Target, a two-component system response regulator from the DPANN group: MHSKIMIVDDEEDTVGLIKTLLKKEGYDVVTASSASECLKRLKEDGIDLILLDILMPEMSGRDLCIKLRKSREPYRGKIIYLSVIELLEYRKKYGKEELQKLNISDYITKPFDNRDLIRRVNAILA

Starting nanobody (VHH), numbered sequentially: EVQLLESGGGEVQPGGSLRLSCAASGFTVSDYSMHWYRQAPGKQREWVSTIIAPGHIKYASSVKGRFTISRDNAKNTLYLQMSSLRAEDTAVYYCAKGDLFSLSPEHMDYWGQGTLVTVKP

Co-folded model of the target and the binder:
Amino acid sequence: MHSKIMIVDDEEDTVGLIKTLLKKEGYDVVTASSASECLKRLKEDGIDLILLDILMPEMSGRDLCIKLRKSREPYRGKIIYLSVIELLEYRKKYGKEELQKLNISDYITKPFDNRDLIRRVNAILA
Amino acid sequence: EVQLLESGGGEVQPGGSLRLSCAASGFTVSDYSMHWYRQAPGKQREWVSTIIAPGHIKYASSVKGRFTISRDNAKNTLYLQMSSLRAEDTAVYYCAKGDLFSLSPEHMDYWGQGTLVTVKP
């Protein structure tokens, strides 16, 4: 049985690329195009890692992460942000410790190198 | 004083093209994420496209491949090139200056007054 990864991102091309890369590595992959879909799929499957876009319509990835961590039945798995927003800009807005407080395992900026993405996902799930 | 002034709207046949402009004053467009939204009659305002400082671009799935967002930093102006227009694209189009971290309309700092695009024979 392989670790299961959910990709939460509203951009179909990005989702398709990442899904292909992760399936080649042997991971089980599910996708959600919105925060609402993410919440629905979490009821259906045990998810070991969420790759989470921040800039999404309706509910941002950050607001979703807060909801996931602070709900009555919190998601206890790993979260990696995967975002066009640079880490420095995130830290300016929310402070350096905010990622640690939300238990974010890594912050990957788009565009990314494919091998670097895989290496960083493998490191978190090892 | 921040102002956003949209122009370029009009009536167009299905399959046609229009270029919208949003002239900005009171801030430098290249320093901020800039957005296009639209609102069809009787519907909620919906996100269309975003260009982020430092130059990353994002589109709603309904317009990807047909619309192109760009900016001209010398003119401090945001553009939306629309092609292959459909009846569903009929709406008032707004530009917005906003938060890097949310596409929700509530998080936009400033809005333009809008420009009407009508796609009808």

All structures and effects on binding described here were computational predictions, not measurements.

## Variant 1: position 56

Histidine 56 in the binder's CDR2, which rested against target Val84, was changed to tryptophan. Computed binding went down, and the starting design remained the parent. The variant could not be placed reliably on the target, possibly because the indole was too bulky for the space beside Val84.

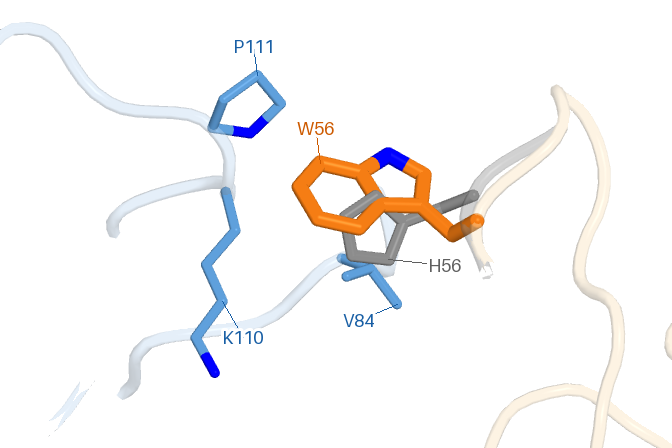
Histidine 56 (gray) to tryptophan (orange), with target Val84, Lys110 and Pro111 in blue. These views use one predicted model apiece and draw its polar contacts as dashes; the discussion ignores those that don't recur across predictions.

## Variant 2: position 102

Serine 102 in CDR3, which only grazed target Leu55, was changed to tyrosine. This was expected to help, and the variant became the parent. Tyr102 lay against target Ser60 and Asp63 and hydrogen-bonded to the latter, while binder Ser104 lost its hydrogen bond to the backbone of target Glu58. The ring probably carried a hydroxyl to a polar patch beyond serine's reach, outweighing that loss.

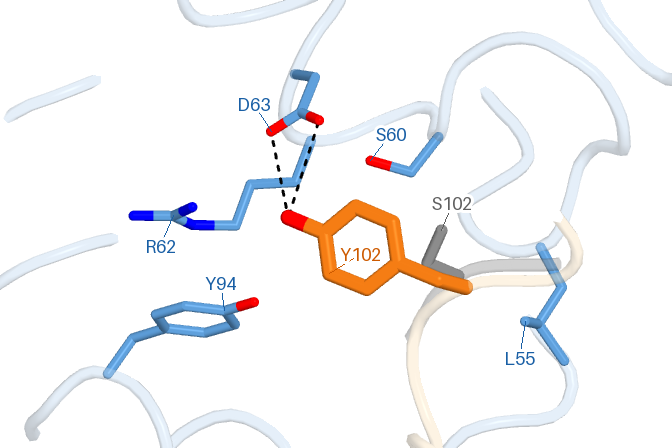
Serine 102 to tyrosine, with target Leu55, Ser60, Arg62 and Asp63.

## Variant 3: position 103

The change of leucine 103 to threonine affected a CDR3 residue that covered the target loop at Leu55, Met56 and Pro57. Computed binding fell sharply, and leucine was retained. No dependable binding mode emerged. The shorter, more polar threonine was probably unable to cover this hydrophobic stretch.

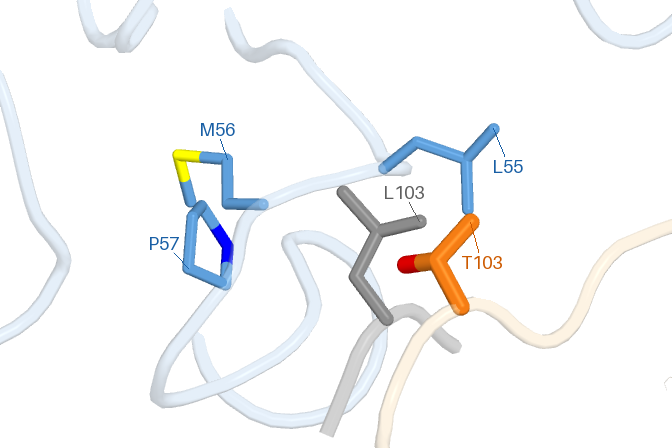
Leucine 103 to threonine, superimposed on the parent's pose, with target Leu55, Met56 and Pro57.

## Variant 4: position 101

Phenylalanine 101 in CDR3, nestled among target Ile85, Tyr90, Lys93 and Tyr94, was changed to tyrosine. The change was expected to hurt greatly and was dropped. The predicted arrangement was uncertain, but the only addition was a hydroxyl, suggesting that this largely hydrophobic pocket lacked either the room or a hydrogen-bond partner for it.

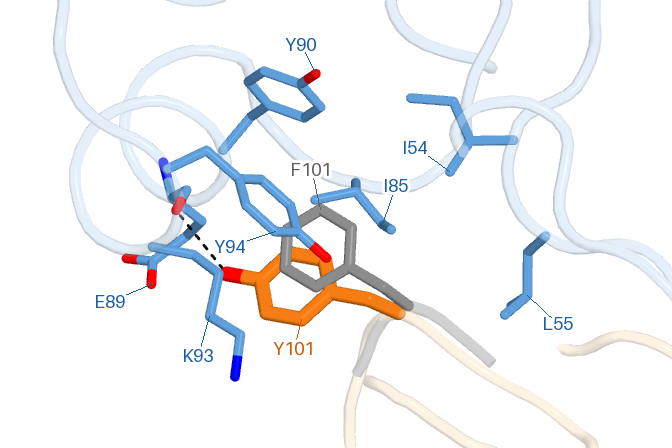
Phenylalanine 101 to tyrosine, with target Ile85, Tyr90, Lys93 and Tyr94.

## Variant 5: position 104

Serine 104 in CDR3, in marginal contact with target Pro57 and Glu58, was changed to leucine. Computed binding went down steeply, so serine stayed. The complex was too uncertain to assign contacts. A branched, nonpolar side chain may have been ill suited to the exposed backbone of this target loop.

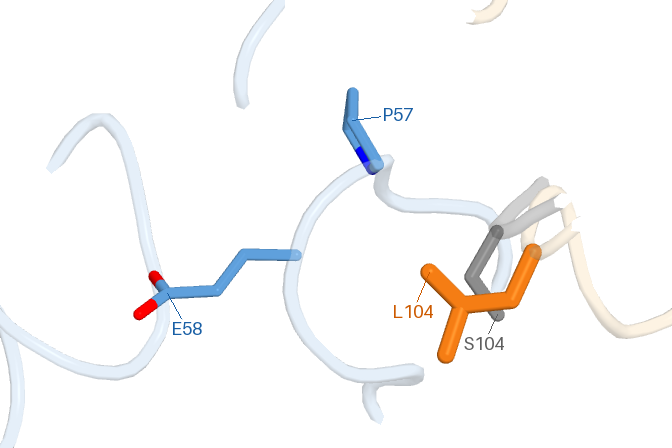
Serine 104 to leucine, with target Pro57 and Glu58.

## Variant 6: position 104

The same serine 104, at the edge of target Pro57 and Glu58, was changed to proline. A large drop in computed binding left the parent in place. The model found no convincing placement for this variant. Proline offers no hydrogen-bond donor and restricts the backbone, either of which could have unsettled this part of CDR3.

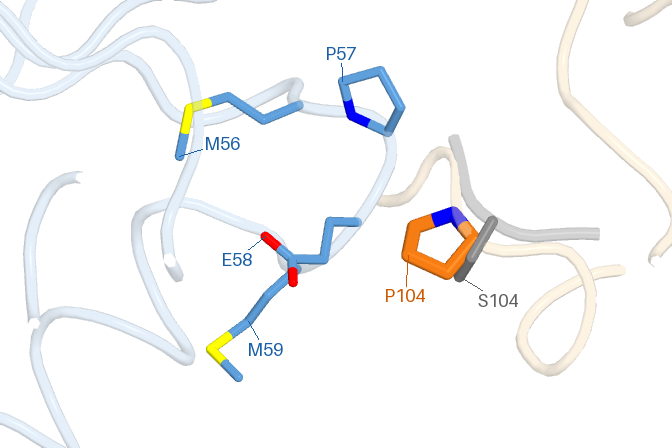
Serine 104 to proline, with target Met56, Pro57, Glu58 and Met59.

## Variant 7: position 55

Glycine 55 in CDR2, which had no consistent contact with the target, was changed to arginine. Computed binding was essentially unchanged, and glycine was kept. Arginine found no stable partner either, which probably explained why its size and charge mattered so little.

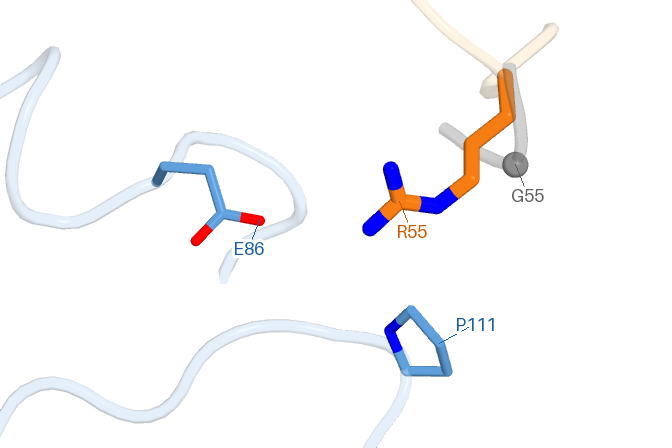
Glycine 55 to arginine, with target Glu86 and Pro111.

## Variant 8: position 100

In CDR3, leucine 100 leaned on target Ile85 and Glu89 and was changed to tyrosine. This was expected to hurt and was not carried forward. Tyr100 kept both contacts and added a hydrogen bond to Glu89, so the contacts did not explain the decline.

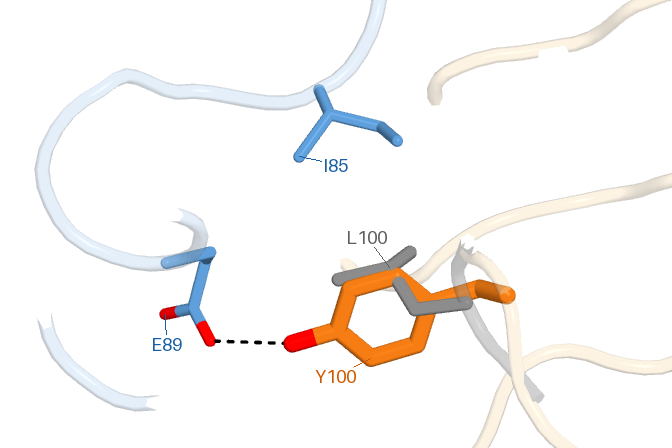
Leucine 100 to tyrosine, with target Ile85 and Glu89.

## Variant 9: position 100

Leucine 100, still against target Ile85 and Glu89, was changed to proline. Computed binding went up, making this variant the parent. Pro100 only brushed target Leu55 and Ile85, so added contact was an unlikely cause. Together with the tyrosine result, this suggested that loop shape mattered more here, with proline perhaps steadying the neighboring binder residue Phe101.

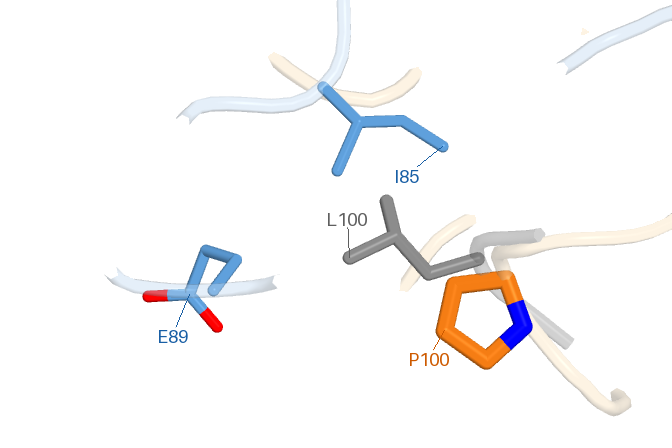
Leucine 100 to proline, with target Ile85 and Glu89.

## Variant 10: position 99

Aspartate 99 in CDR3, which formed a salt bridge with target Lys93, was changed to lysine. The charge reversal was expected to hurt severely, and aspartate was retained. No reliable complex was predicted. The likely cause was that an attraction to Lys93 had been replaced by repulsion.

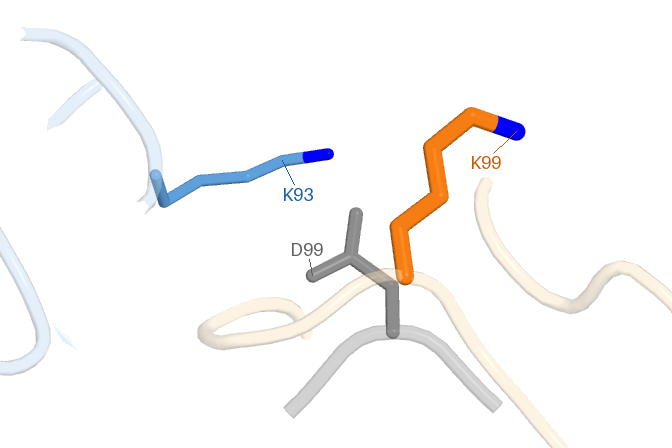
Aspartate 99 to lysine, with target Lys93.

## Variant 11: position 58

Lysine 58 in CDR2 was changed to tyrosine. On the target, the lysine formed salt bridges with Asp10 and Asp53, touched Glu11 and hydrogen-bonded to the Leu55 backbone. Computed binding fell far below that of the parent, which was kept. The variant's position on the target was poorly defined, plausibly because a neutral ring could not replace a positive charge in this acidic cluster.

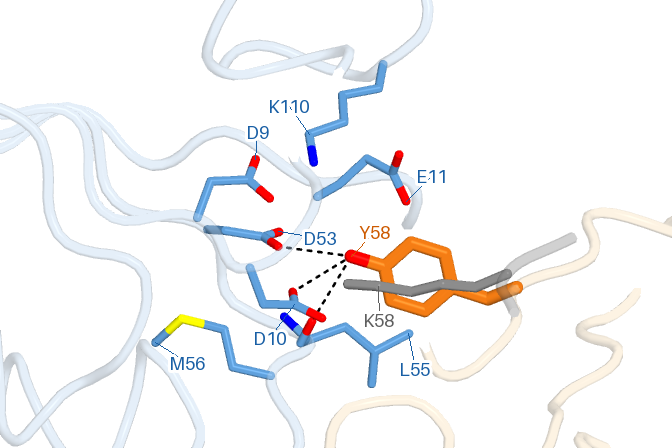
Lysine 58 to tyrosine, with target Asp10, Glu11, Asp53 and Leu55.

## Variant 12: position 104

Serine 104, which in this parent only skimmed target Glu58, was changed to glutamine. The change was expected to help and was carried forward. Gln104 hydrogen-bonded to the backbone of target Met56 and Glu58 and lay along Glu58 and Met59. Elsewhere, binder Asp99 and Tyr102 gained hydrogen bonds to target Tyr94 and Arg62, respectively, and binder Phe101 gained contact with target Ile54. Glutamine apparently combined more reach than serine with a polar tip that leucine and proline lacked.

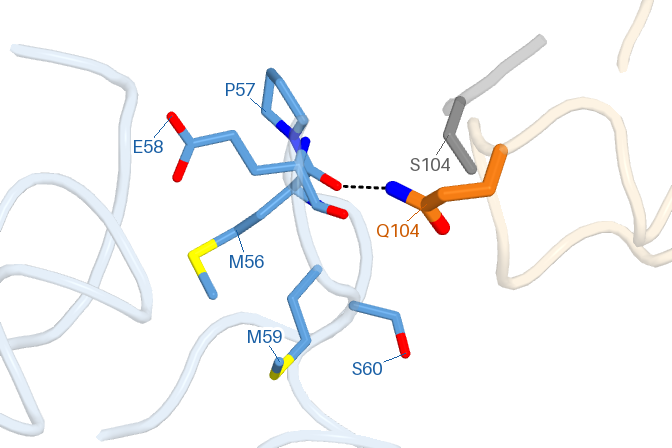
Serine 104 to glutamine, with target Met56, Pro57, Glu58 and Met59.

## Variant 13: positions 58 and 101

This variant combined lysine 58 to tyrosine with phenylalanine 101 to isoleucine. In the parent, Lys58 formed salt bridges with target Asp10 and Glu11 and touched Leu55, while Phe101 sat among target Ile54, Ile85, Glu89, Tyr90, Lys93 and Tyr94. Computed binding went down markedly, and neither change was kept. New contacts could not be assigned with confidence. The change at position 58 had been very unfavorable alone in an earlier parent and could have sufficed here, leaving isoleucine's effect unknown.

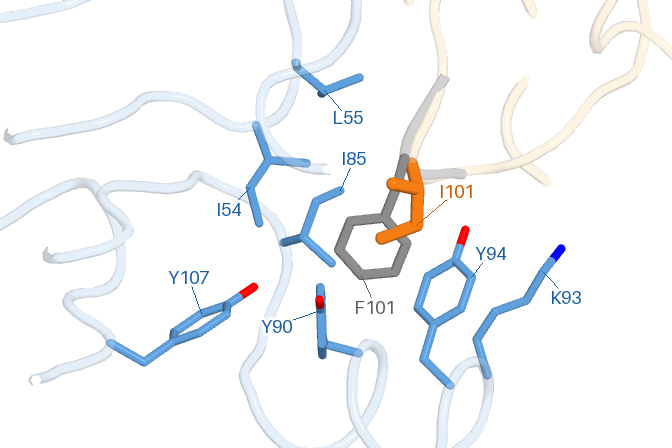
Phenylalanine 101 to isoleucine, with target Ile54, Ile85, Tyr90, Lys93 and Tyr94.

## Variant 14: positions 54 and 56

Two CDR2 changes were combined, proline 54 to serine and histidine 56 to tyrosine. Pro54 had no persistent target contact, whereas His56 touched target Val84 and hydrogen-bonded to target Glu11. Computed binding rose sharply, and both changes entered the parent. Ser54 remained without a steady partner, and Tyr56 kept the Val84 contact but not the hydrogen bond, so the contacts did not account for the gain. Tyrosine may have fitted against Val84 better than histidine or the larger tryptophan, or serine may have relaxed the loop, but neither change was tested alone.

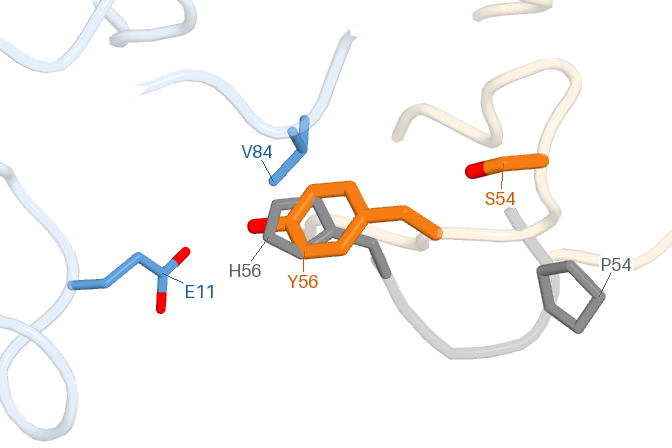
Proline 54 to serine and histidine 56 to tyrosine, with target Glu11 and Val84.

## Variant 15: position 57

Isoleucine 57 in CDR2, which did not steadily engage the target, was changed to lysine. This was expected neither to help nor to hurt, and the parent stood. Lys57 also lacked a lasting contact, suggesting that this side chain pointed away from the interface.

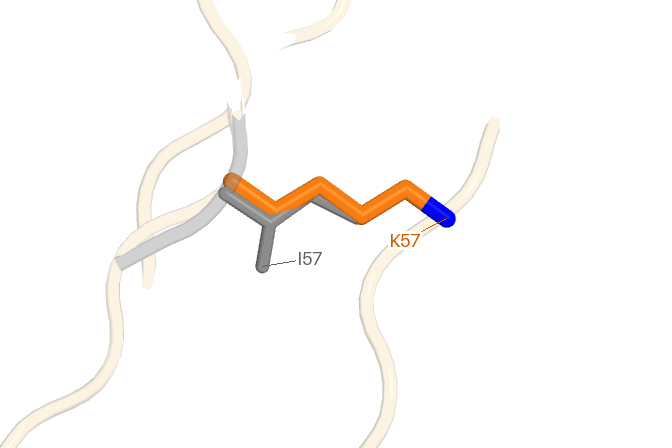
Isoleucine 57 to lysine, with no target residue close enough to be drawn.

## Variant 16: position 29

Valine 29 in CDR1, with no regular target contact, was changed to leucine. Computed binding stayed about level, and valine was retained. Leu29 made no regular contact either, and this conservative change probably left the interface undisturbed.

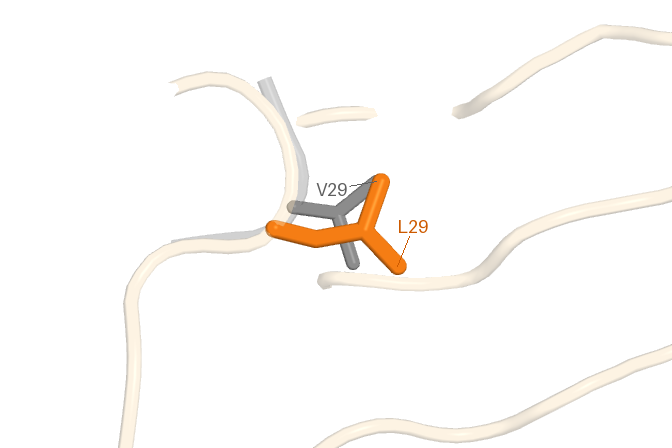
Valine 29 to leucine, with no target residue near enough to show.

## Best-ranked design and predicted preferences

Variant 14 ranked best overall, with computed binding far above that of the starting design and a confidently predicted interface. It carried proline 54 to serine, histidine 56 to tyrosine, leucine 100 to proline, serine 102 to tyrosine and serine 104 to glutamine.

Its sequence: EVQLLESGGGEVQPGGSLRLSCAASGFTVSDYSMHWYRQAPGKQREWVSTIIASGYIKYASSVKGRFTISRDNAKNTLYLQMSSLRAEDTAVYYCAKGDPFYLQPEHMDYWGQGTLVTVKP

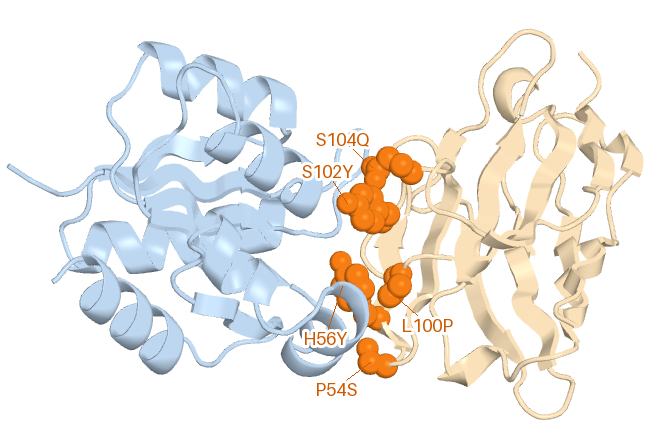
The whole final complex, with the target in pale blue, the binder in pale orange and side chains that differ from the start as orange spheres.

The predictions favored an interface carried mainly by CDR3. Its hydrophobic core was Phe101, set between target Ile54, Ile85 and the helix bearing Tyr90 and Tyr94, and Leu103, on the target loop from Leu55 to Pro57. Around that core they favored an acidic residue at binder position 99 near target Lys93, proline at 100, tyrosine at 102 reaching target Arg62 and Asp63, and glutamine at 104 bonding to the target backbone. In CDR2 they favored a positive lysine at 58 facing target Asp10 and Glu11, and Tyr56 on target Val84 in combination with binder Ser54. Framework Trp47 rested on target Pro57 but was never varied.

The predictions disfavored reversing the charge at binder position 99, replacing Lys58 with a neutral aromatic, adding a hydroxyl to Phe101 and placing a small polar residue at 103. They also went against leucine or proline at 104, tyrosine at 100 and tryptophan at 56, whereas the changes tried at 29, 55 and 57 made little computed difference.